Fitting a nanobody to a STAS domain

A surface that mixes nonpolar patches, charged side chains and exposed backbone poses a chemical problem: a binder must cover the greasy parts while replacing the water it strips from the polar ones. Here that surface spans helices, strands and loops of a STAS domain protein from Planctomycetia, and the binder is a 114-residue nanobody. All structures and binding outcomes below are predictions, with no measurements behind them.

Target sequence: MAEVLQLTDDWRGEHYHRDGWLVIQLIPSGDGFADPLGLAEALWGTVADWQPPMMVLDLAQVTFMSSSLMGKLVQLHKRIAMAAGEFHVACLAPHPTEALHACRLHTVIPLFDSVEAAARLGVRS

Starting nanobody: QVQLVESGGGLVQAEGSLRLSCLVSGDIFDVNYMGWYRQAPGKQREFVARIYGDGTTYYADSVRGRFTISKDNSKKTLYLQMGSLQPEDTAVYYCRLVSGRSYWGQGTQVTVSS

Computed backbone of the complex, before any changes:
């Protein structure tokens, strides 16, 4: 059963476990002007006790990828990677995806079409 | 089709060195990262080292300072230079590539004798 957390003043998260991952669907308040202040710290707090931290961030409800939000994603990526964990992003729409590519964040933050794909351990080649 | 083939494993004395290689074949996509993982008998697979598309690297605490991950894009090869090896490093080592999905190699055995 999905559970909803108030992550920051402007962001909620529906979260659940899948295949050893913590999946969080981000839900911005308002009409796309949600301030990402504190978001990286709040998201880190949901997975910090894991050994290692394994997070899928479902961005299906994110329609605009501001530079501030991208910065929070980078901060979170670094914290999780330093803890030997993995951070995957799923369900990002084409326009915000273009913003990540323009800033070359796709070279460090894996983007997946679905949560299922993002939480998959992979197929041996 | 993407395939990962590890090589370079074997038996080595404690304090010795080995260099693992992982050859990537098939169509190359936007690679997010590549890494090495290992699994000792009776243990869960654990992270060893990772190199991201921007060149940044991360290491498990147990290997930091002793192991070095690198890649040669022209040869499509990922490397793990392992130094100061200890019996606790004995495991099957797996290469991993993440690019829209996750790919694993078949693994190469590393055995460190005391």
């Amino acid at each position: 059963m999905a559970e909803v957390l108030q992550l920051t003043d402007d962001w909620r998260g529906e979260h659940y476990h899948r295949d050893g991952w913590l999946v969080i669907q981000l839900i911005p308040s308002g009409d796309g002007f949600a301030d990402p202040l504190g978001l990286a710290e709040a998201l880190w707090g949901t997975v910090a006790d894991w050994q290692p931290p394994m997070m899928v961030l479902d961005l299906a409800q994110v329609t605009f990828m501001s530079s501030s939000l991208m910065g929070k994603l980078v901060q979170l990526h670094k914290r999780i990677a330093m803890a030997a964990g993995e951070f995957h992003v799923a369900c990002l729409a084409p326009h915000p995806t273009e913003a990540l590519h323009a800033c070359r964040l796709h070279t460090v933050i894996p983007l997946f079409d679905s949560v299922e794909a993002a939480a998959r351990l992979g197929v041996r080649s | 089709q993407v395939q990962l083939v590890e090589s370079g494993g074997g038996l080595v004395q404690a304090e010795g060195s080995l260099r693992l290689s992982c050859l990537v074949s098939g169509d190359i996509f936007d690679v997010n990262y590549m890494g090495w993982y290992r699994q000792a008998p009776g243990k869960q697979r654990e992270f060893v080292a990772r190199i991201y598309g921007d060149g940044t690297t991360y290491y498990a605490d147990s290997v930091r300072g002793r192991f070095t991950i690198s890649k040669d894009n022209s040869k499509k090869t990922l490397y793990l230079q392992m130094g100061s090896l200890q019996p606790e490093d004995t495991a099957v080592y797996y290469c991993r590539l993440v690019s829209g999905r996750s790919y694993w190699g078949q693994g190469t055995q590393v055995t460190v004798s005391s």

Residues are numbered sequentially along each chain, not by an antibody scheme. Each candidate carries one substitution in the nanobody and is compared with the parent sequence, the best design up to that point.

What does Y103H do in CDR3? It is expected to reduce affinity. Tyr103 only grazes the target's Val123, and histidine makes no steady contact. The backbone of the binder's neighboring Trp104 also loses a hydrogen bond to target Ser125, so the tyrosine may help position this stretch.

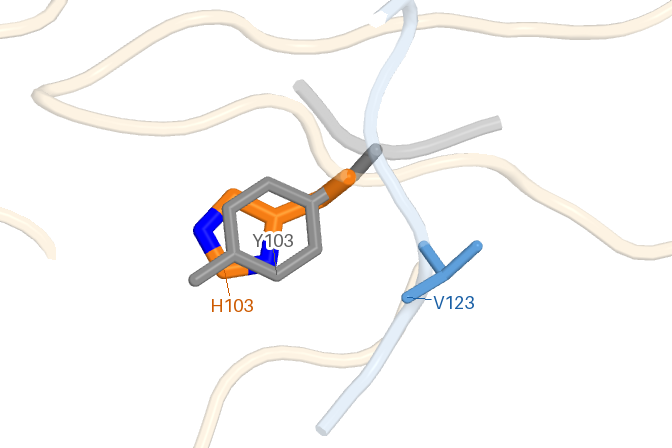
Y103H beside target Val123, with the old side chain in gray, the new one in orange and the target in blue. Here and below, any dashes link polar atoms that lie close in one sampled model; the text follows the consensus of the predictions, so the two can differ.

How does S102I fare, one position earlier? It is predicted to be neutral, and the parent stays. Ser102 hydrogen-bonds to the backbone of target Leu121 and Val123, whereas isoleucine packs against Phe112, Leu121 and Gly122. The nonpolar contact plausibly offsets the lost bonds.

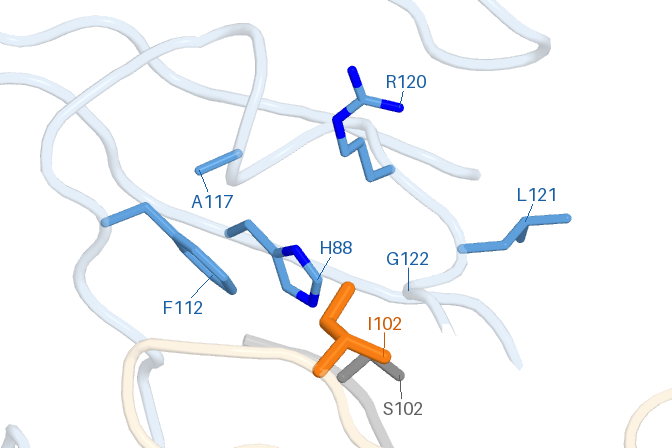
S102I with target Phe112, Leu121 and Gly122 among the surrounding residues.

What follows from R96K, also in CDR3? Predicted binding is essentially unchanged, and Arg96 is retained. Lysine preserves the salt bridge to target Glu86, although the binder's Ser102 loses its hydrogen bond to Leu121. Either positive side chain appears to serve.

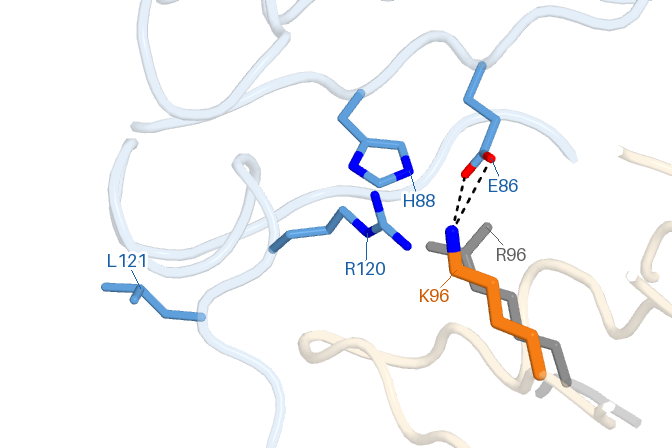
R96K near target Glu86, His88, Arg120 and Leu121.

In CDR2, what is the effect of Y58N? The calculation strongly disfavors it. Tyr58 lies against Ala81 and Met82 on a target helix, and with asparagine no reliable binding pose emerges. A short polar amide is probably a poor cover for this nonpolar patch.

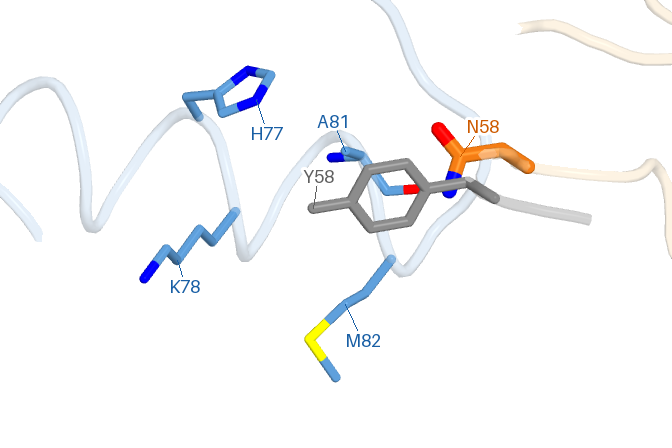
Y58N beside target His77, Lys78, Ala81 and Met82.

What happens with Y52I in the same loop? Predicted binding is much weaker. Tyr52 rests on the target's His77 and Val108, while the isoleucine variant cannot be placed with confidence. A compact, branched side chain may be unable to span both residues as the ring does.

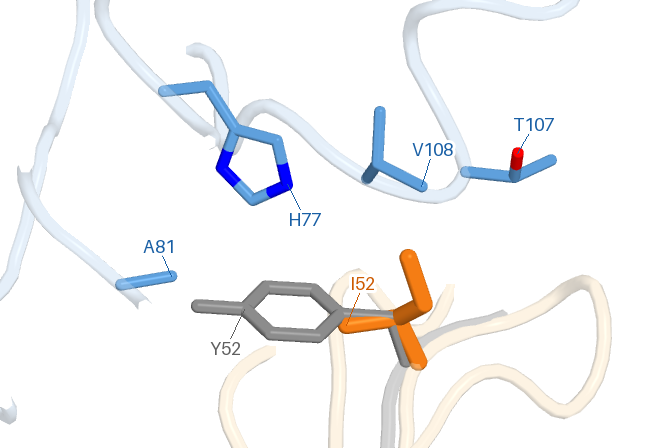
Y52I laid onto the earlier design's pose, with target His77, Ala81, Thr107 and Val108.

How is G53Y received next door? It is predicted to be highly damaging. Gly53 forms a backbone-to-backbone hydrogen bond with target Thr107, and tyrosine leaves the complex without a dependable pose. So close an approach may leave no room for a ring, or may need a backbone shape that glycine adopts more easily.

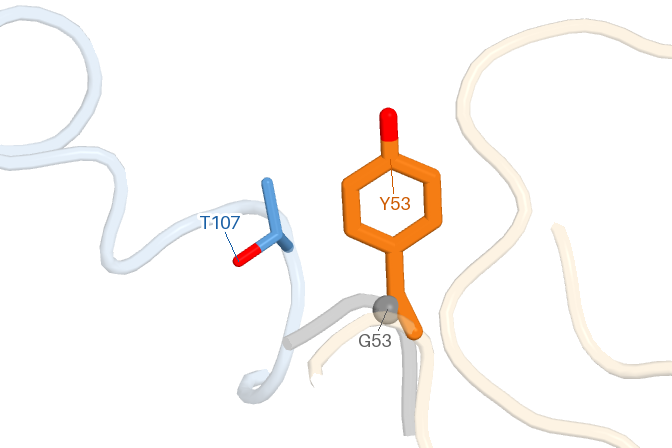
G53Y beside target Thr107.

What does Y52L bring? It is expected to reduce affinity sharply. No trustworthy arrangement replaces the tyrosine's packing on target His77 and Val108. Leucine branches differently from isoleucine yet fares similarly, suggesting that hydrophobicity alone is insufficient here.

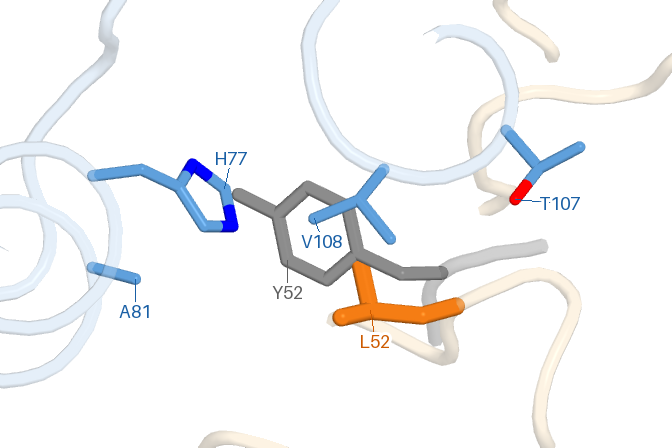
Y52L with target His77, Ala81, Thr107 and Val108.

And Y58L? Predicted binding falls steeply. Leucine is nonpolar like the target's Ala81 and Met82, where Tyr58 sits, but it yields no credible pose. Together with the asparagine result, this points to a need for a broad, flat side chain.

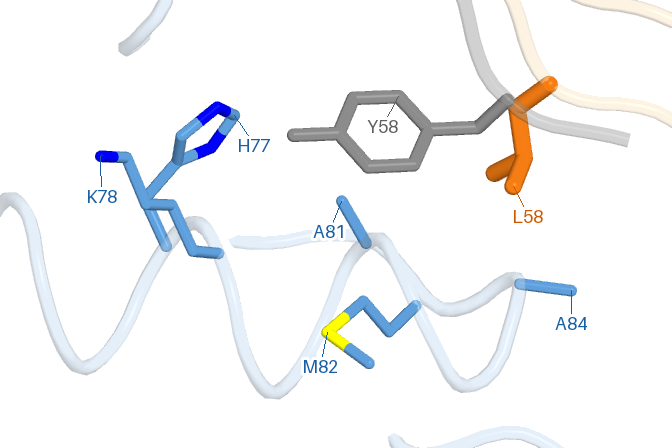
Y58L among target His77, Lys78, Ala81, Met82 and Ala84.

Back in CDR3, what comes of R101G? It is expected to enhance affinity and becomes the parent sequence. Arg101 only brushes target Phe112 and Val123, and glycine keeps the faint Phe112 contact. The binder's Trp104 gains a backbone hydrogen bond with Val123. Removing a long, positive side chain may let the loop settle against a target segment that carries its own Arg120 and Arg124.

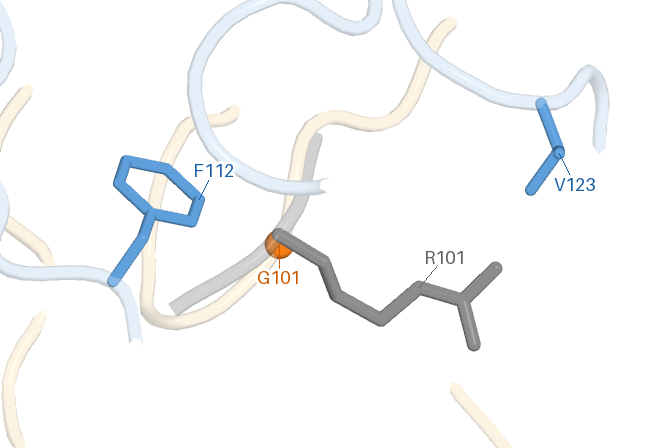
R101G near target Phe112 and Val123.

How does Y58W compare with this parent? Predicted binding is weaker. Tryptophan packs on target Ala81 and Met82 as tyrosine does, but the binder's Trp104 loses its backbone bond with Val123. An aromatic ring seems to preserve the pose, though the larger one may shift it.

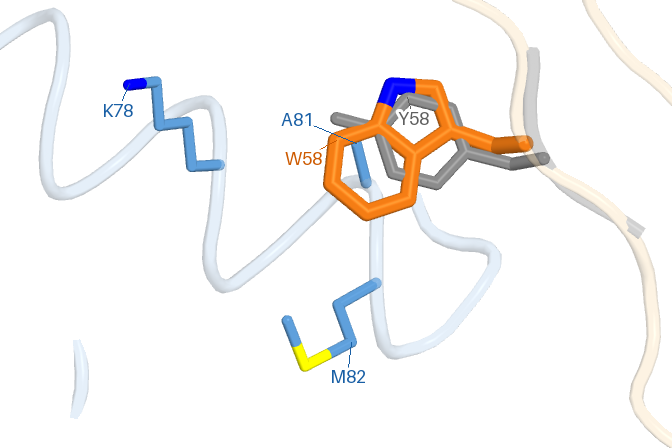
Y58W beside target Lys78, Ala81 and Met82.

What does R50T do in CDR2? It is heavily disfavored by the calculation. Arg50 hydrogen-bonds to the backbone of target Gly85, and in the starting design it also pairs with Glu86. With threonine the pose becomes uncertain, probably because it has neither the reach nor the charge for that role.

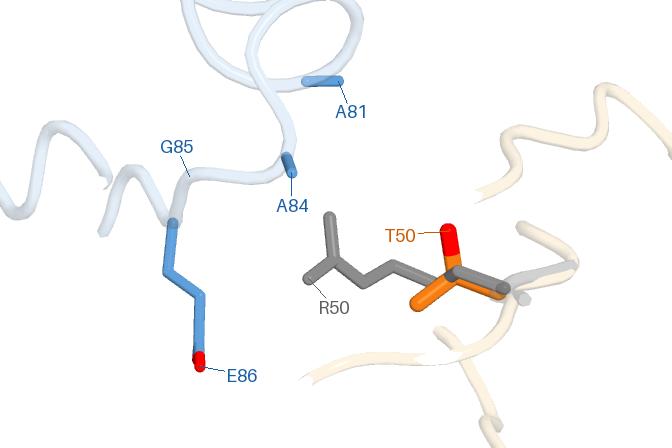
R50T with target Ala81, Ala84, Gly85 and Glu86.

In CDR1, what is the result of Y33N? It is predicted to be advantageous and joins R101G in the parent sequence. Tyr33 hydrogen-bonds to target Glu86 and His88 and packs on Glu86 and Pro110, whereas asparagine merely skims Pro110. The binder's Asp30 and Asn32 leave target His106, and Asn32 trades its packing on Pro110 for Thr107. These mostly lost contacts do not explain the gain, though a shorter side chain may let the loop sit more comfortably.

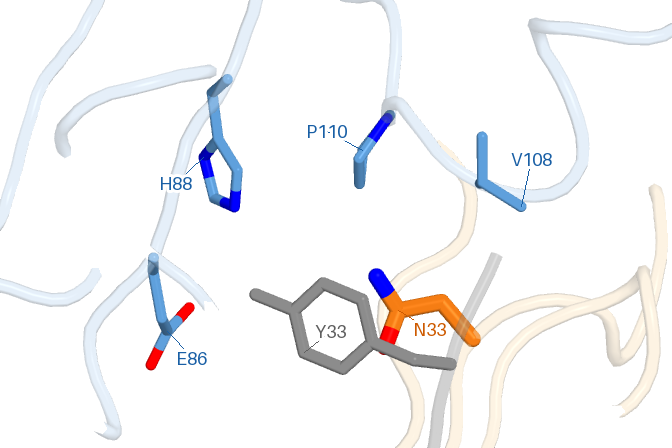
Y33N near target Glu86, His88, Val108 and Pro110.

What difference does G101A make? The calculation finds essentially none, so glycine stays. Both residues scarcely meet target Phe112. The binder's Ser102 and Trp104 gain hydrogen bonds to the backbone of Val123 and Leu121, respectively, without a clear predicted benefit.

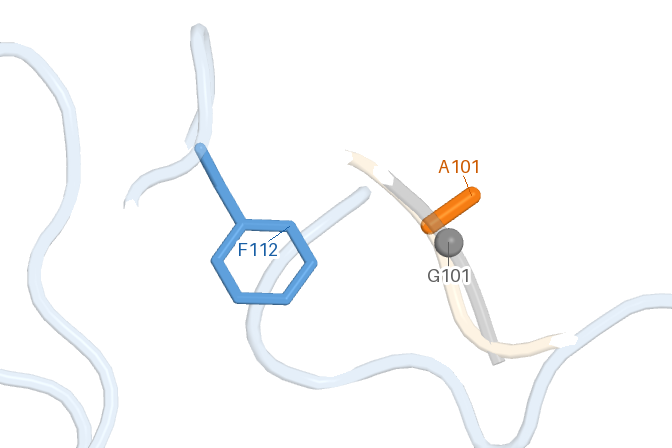
G101A beside target Phe112.

What about G101N? It is predicted to be tolerated but does not displace the parent. Asparagine extends the light contact with target Phe112 to Arg120 and Gly122, and the same neighboring hydrogen bonds appear as with alanine. Glycine's flexibility seems unnecessary here.

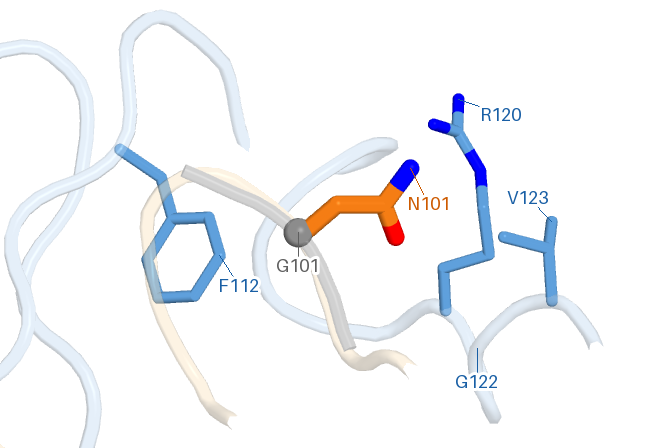
G101N with target Phe112, Arg120, Gly122 and Val123.

How does S102V perform? Expected affinity stays level, and serine is kept. In this parent Ser102 only grazes target Leu121, while valine packs on Gly122 and forms a backbone hydrogen bond with Val123. Elsewhere, the binder's Phe29 meets target His101 and its Trp104 bonds to the Leu121 backbone. As with isoleucine, new packing brings no net advantage.

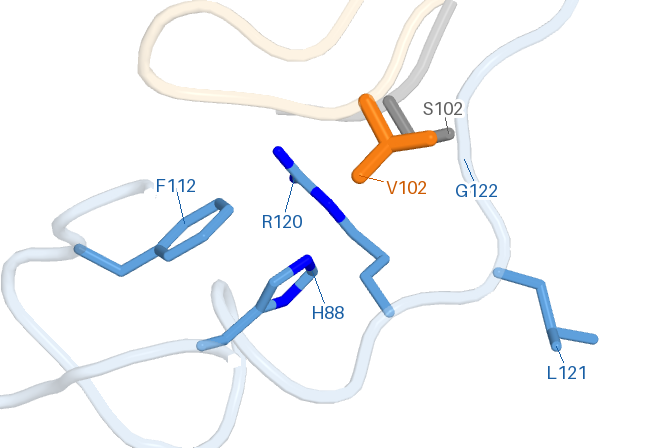
S102V with target Phe112, Leu121 and Gly122 among the nearby residues.

Where does G101Y leave the design? Predicted binding is about the same, and the parent is unchanged. Tyrosine replaces glycine's faint contact with target Phe112 by packing on Arg120 and Gly122. Since a large ring fits, the earlier gain probably came from removing something particular to arginine, such as its charge, rather than bulk.

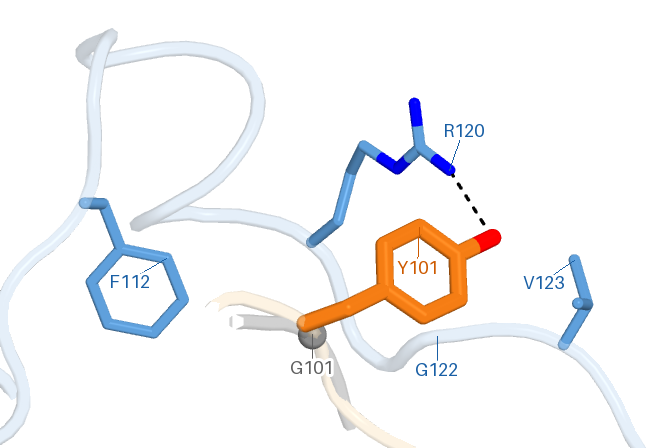
G101Y near target Phe112, Arg120, Gly122 and Val123.

What does N33Q do in CDR1? It is expected to reduce affinity. Where asparagine just reaches target Pro110, the longer glutamine hydrogen-bonds to Glu86. The binder's Asp30 and Asn32 return to His106, and Asn32 leaves Thr107 for Pro110. This resembles the Tyr33 arrangement, suggesting that reaching Glu86 from here holds the loop in a less favorable position.

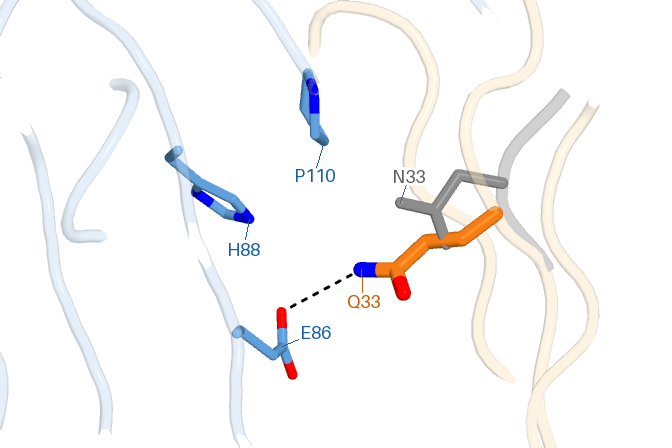
N33Q with target Glu86, His88 and Pro110.

How does Y52L behave in the present parent? Predicted binding is far weaker. Tyr52 still lies on target His77 and Val108, and leucine again gives no convincing pose. The changes in the other loops apparently do not relieve the need for this ring.

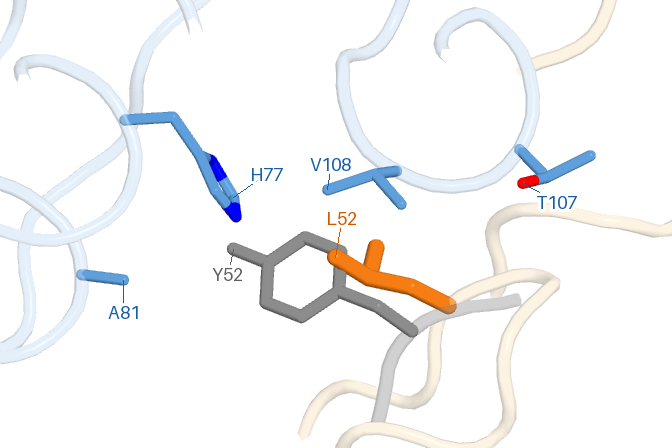
Y52L beside target His77, Ala81, Thr107 and Val108.

What is the effect of G100N in CDR3? It is favored by the calculation and carried forward. Asparagine, like glycine, makes only glancing contact with target Phe112. However, the binder's Tyr52 gains packing on Ala81, and its Trp104 gains a hydrogen bond to the Leu121 backbone. That bond also appears in neutral candidates, so it is an incomplete explanation; asparagine may act indirectly by restraining the loop.

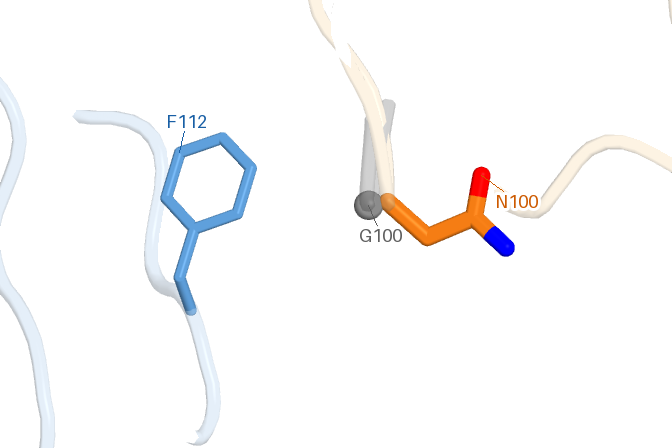
G100N beside target Phe112.

The best design overall combines Y33N, G100N and R101G. Its predicted binding is much stronger than that of the starting nanobody, although the modelled interface is only moderately certain.

Final nanobody: QVQLVESGGGLVQAEGSLRLSCLVSGDIFDVNNMGWYRQAPGKQREFVARIYGDGTTYYADSVRGRFTISKDNSKKTLYLQMGSLQPEDTAVYYCRLVSNGSYWGQGTQVTVSS

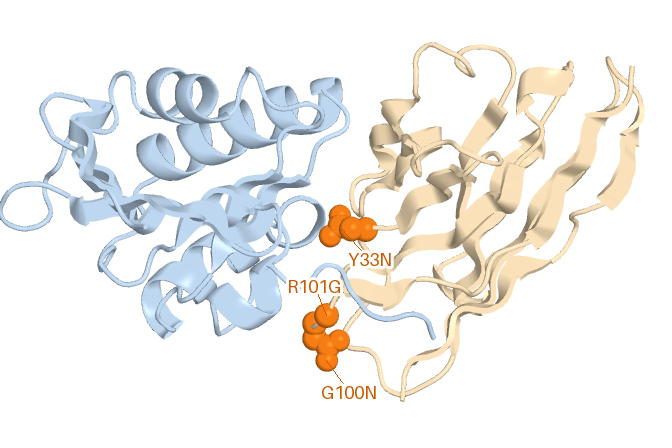
The whole final complex, with the target in pale blue, the binder in pale orange and the side chains that differ from the start as orange spheres.

For this target, the predictions favor an interface built around the binder's CDR2. Tyr52 covers target His77, Ala81 and Val108, Tyr58 covers Ala81 and Met82, and Gly53 allows a close backbone approach to Thr107. The target's Glu86 is met by positive charges from binder Arg50 and Arg96, with lysine also acceptable at 96, and by a hydrogen bond from framework Tyr37. The binder's Val98 on Pro110 and Phe112, and its Trp104 along the target's C-terminal tail, extend the modelled interface, although neither is tested by substitution.

Around this core, the calculations prefer asparagine at binder positions 33 and 100 and tyrosine over histidine at 103. Position 101 accepts uncharged residues from glycine to tyrosine, and 102 accepts serine, valine or isoleucine. They argue against aliphatic replacements for either CDR2 tyrosine, asparagine or tryptophan at 58, bulk at 53, a short neutral residue at 50, arginine at 101, and longer side chains that reach Glu86 from position 33.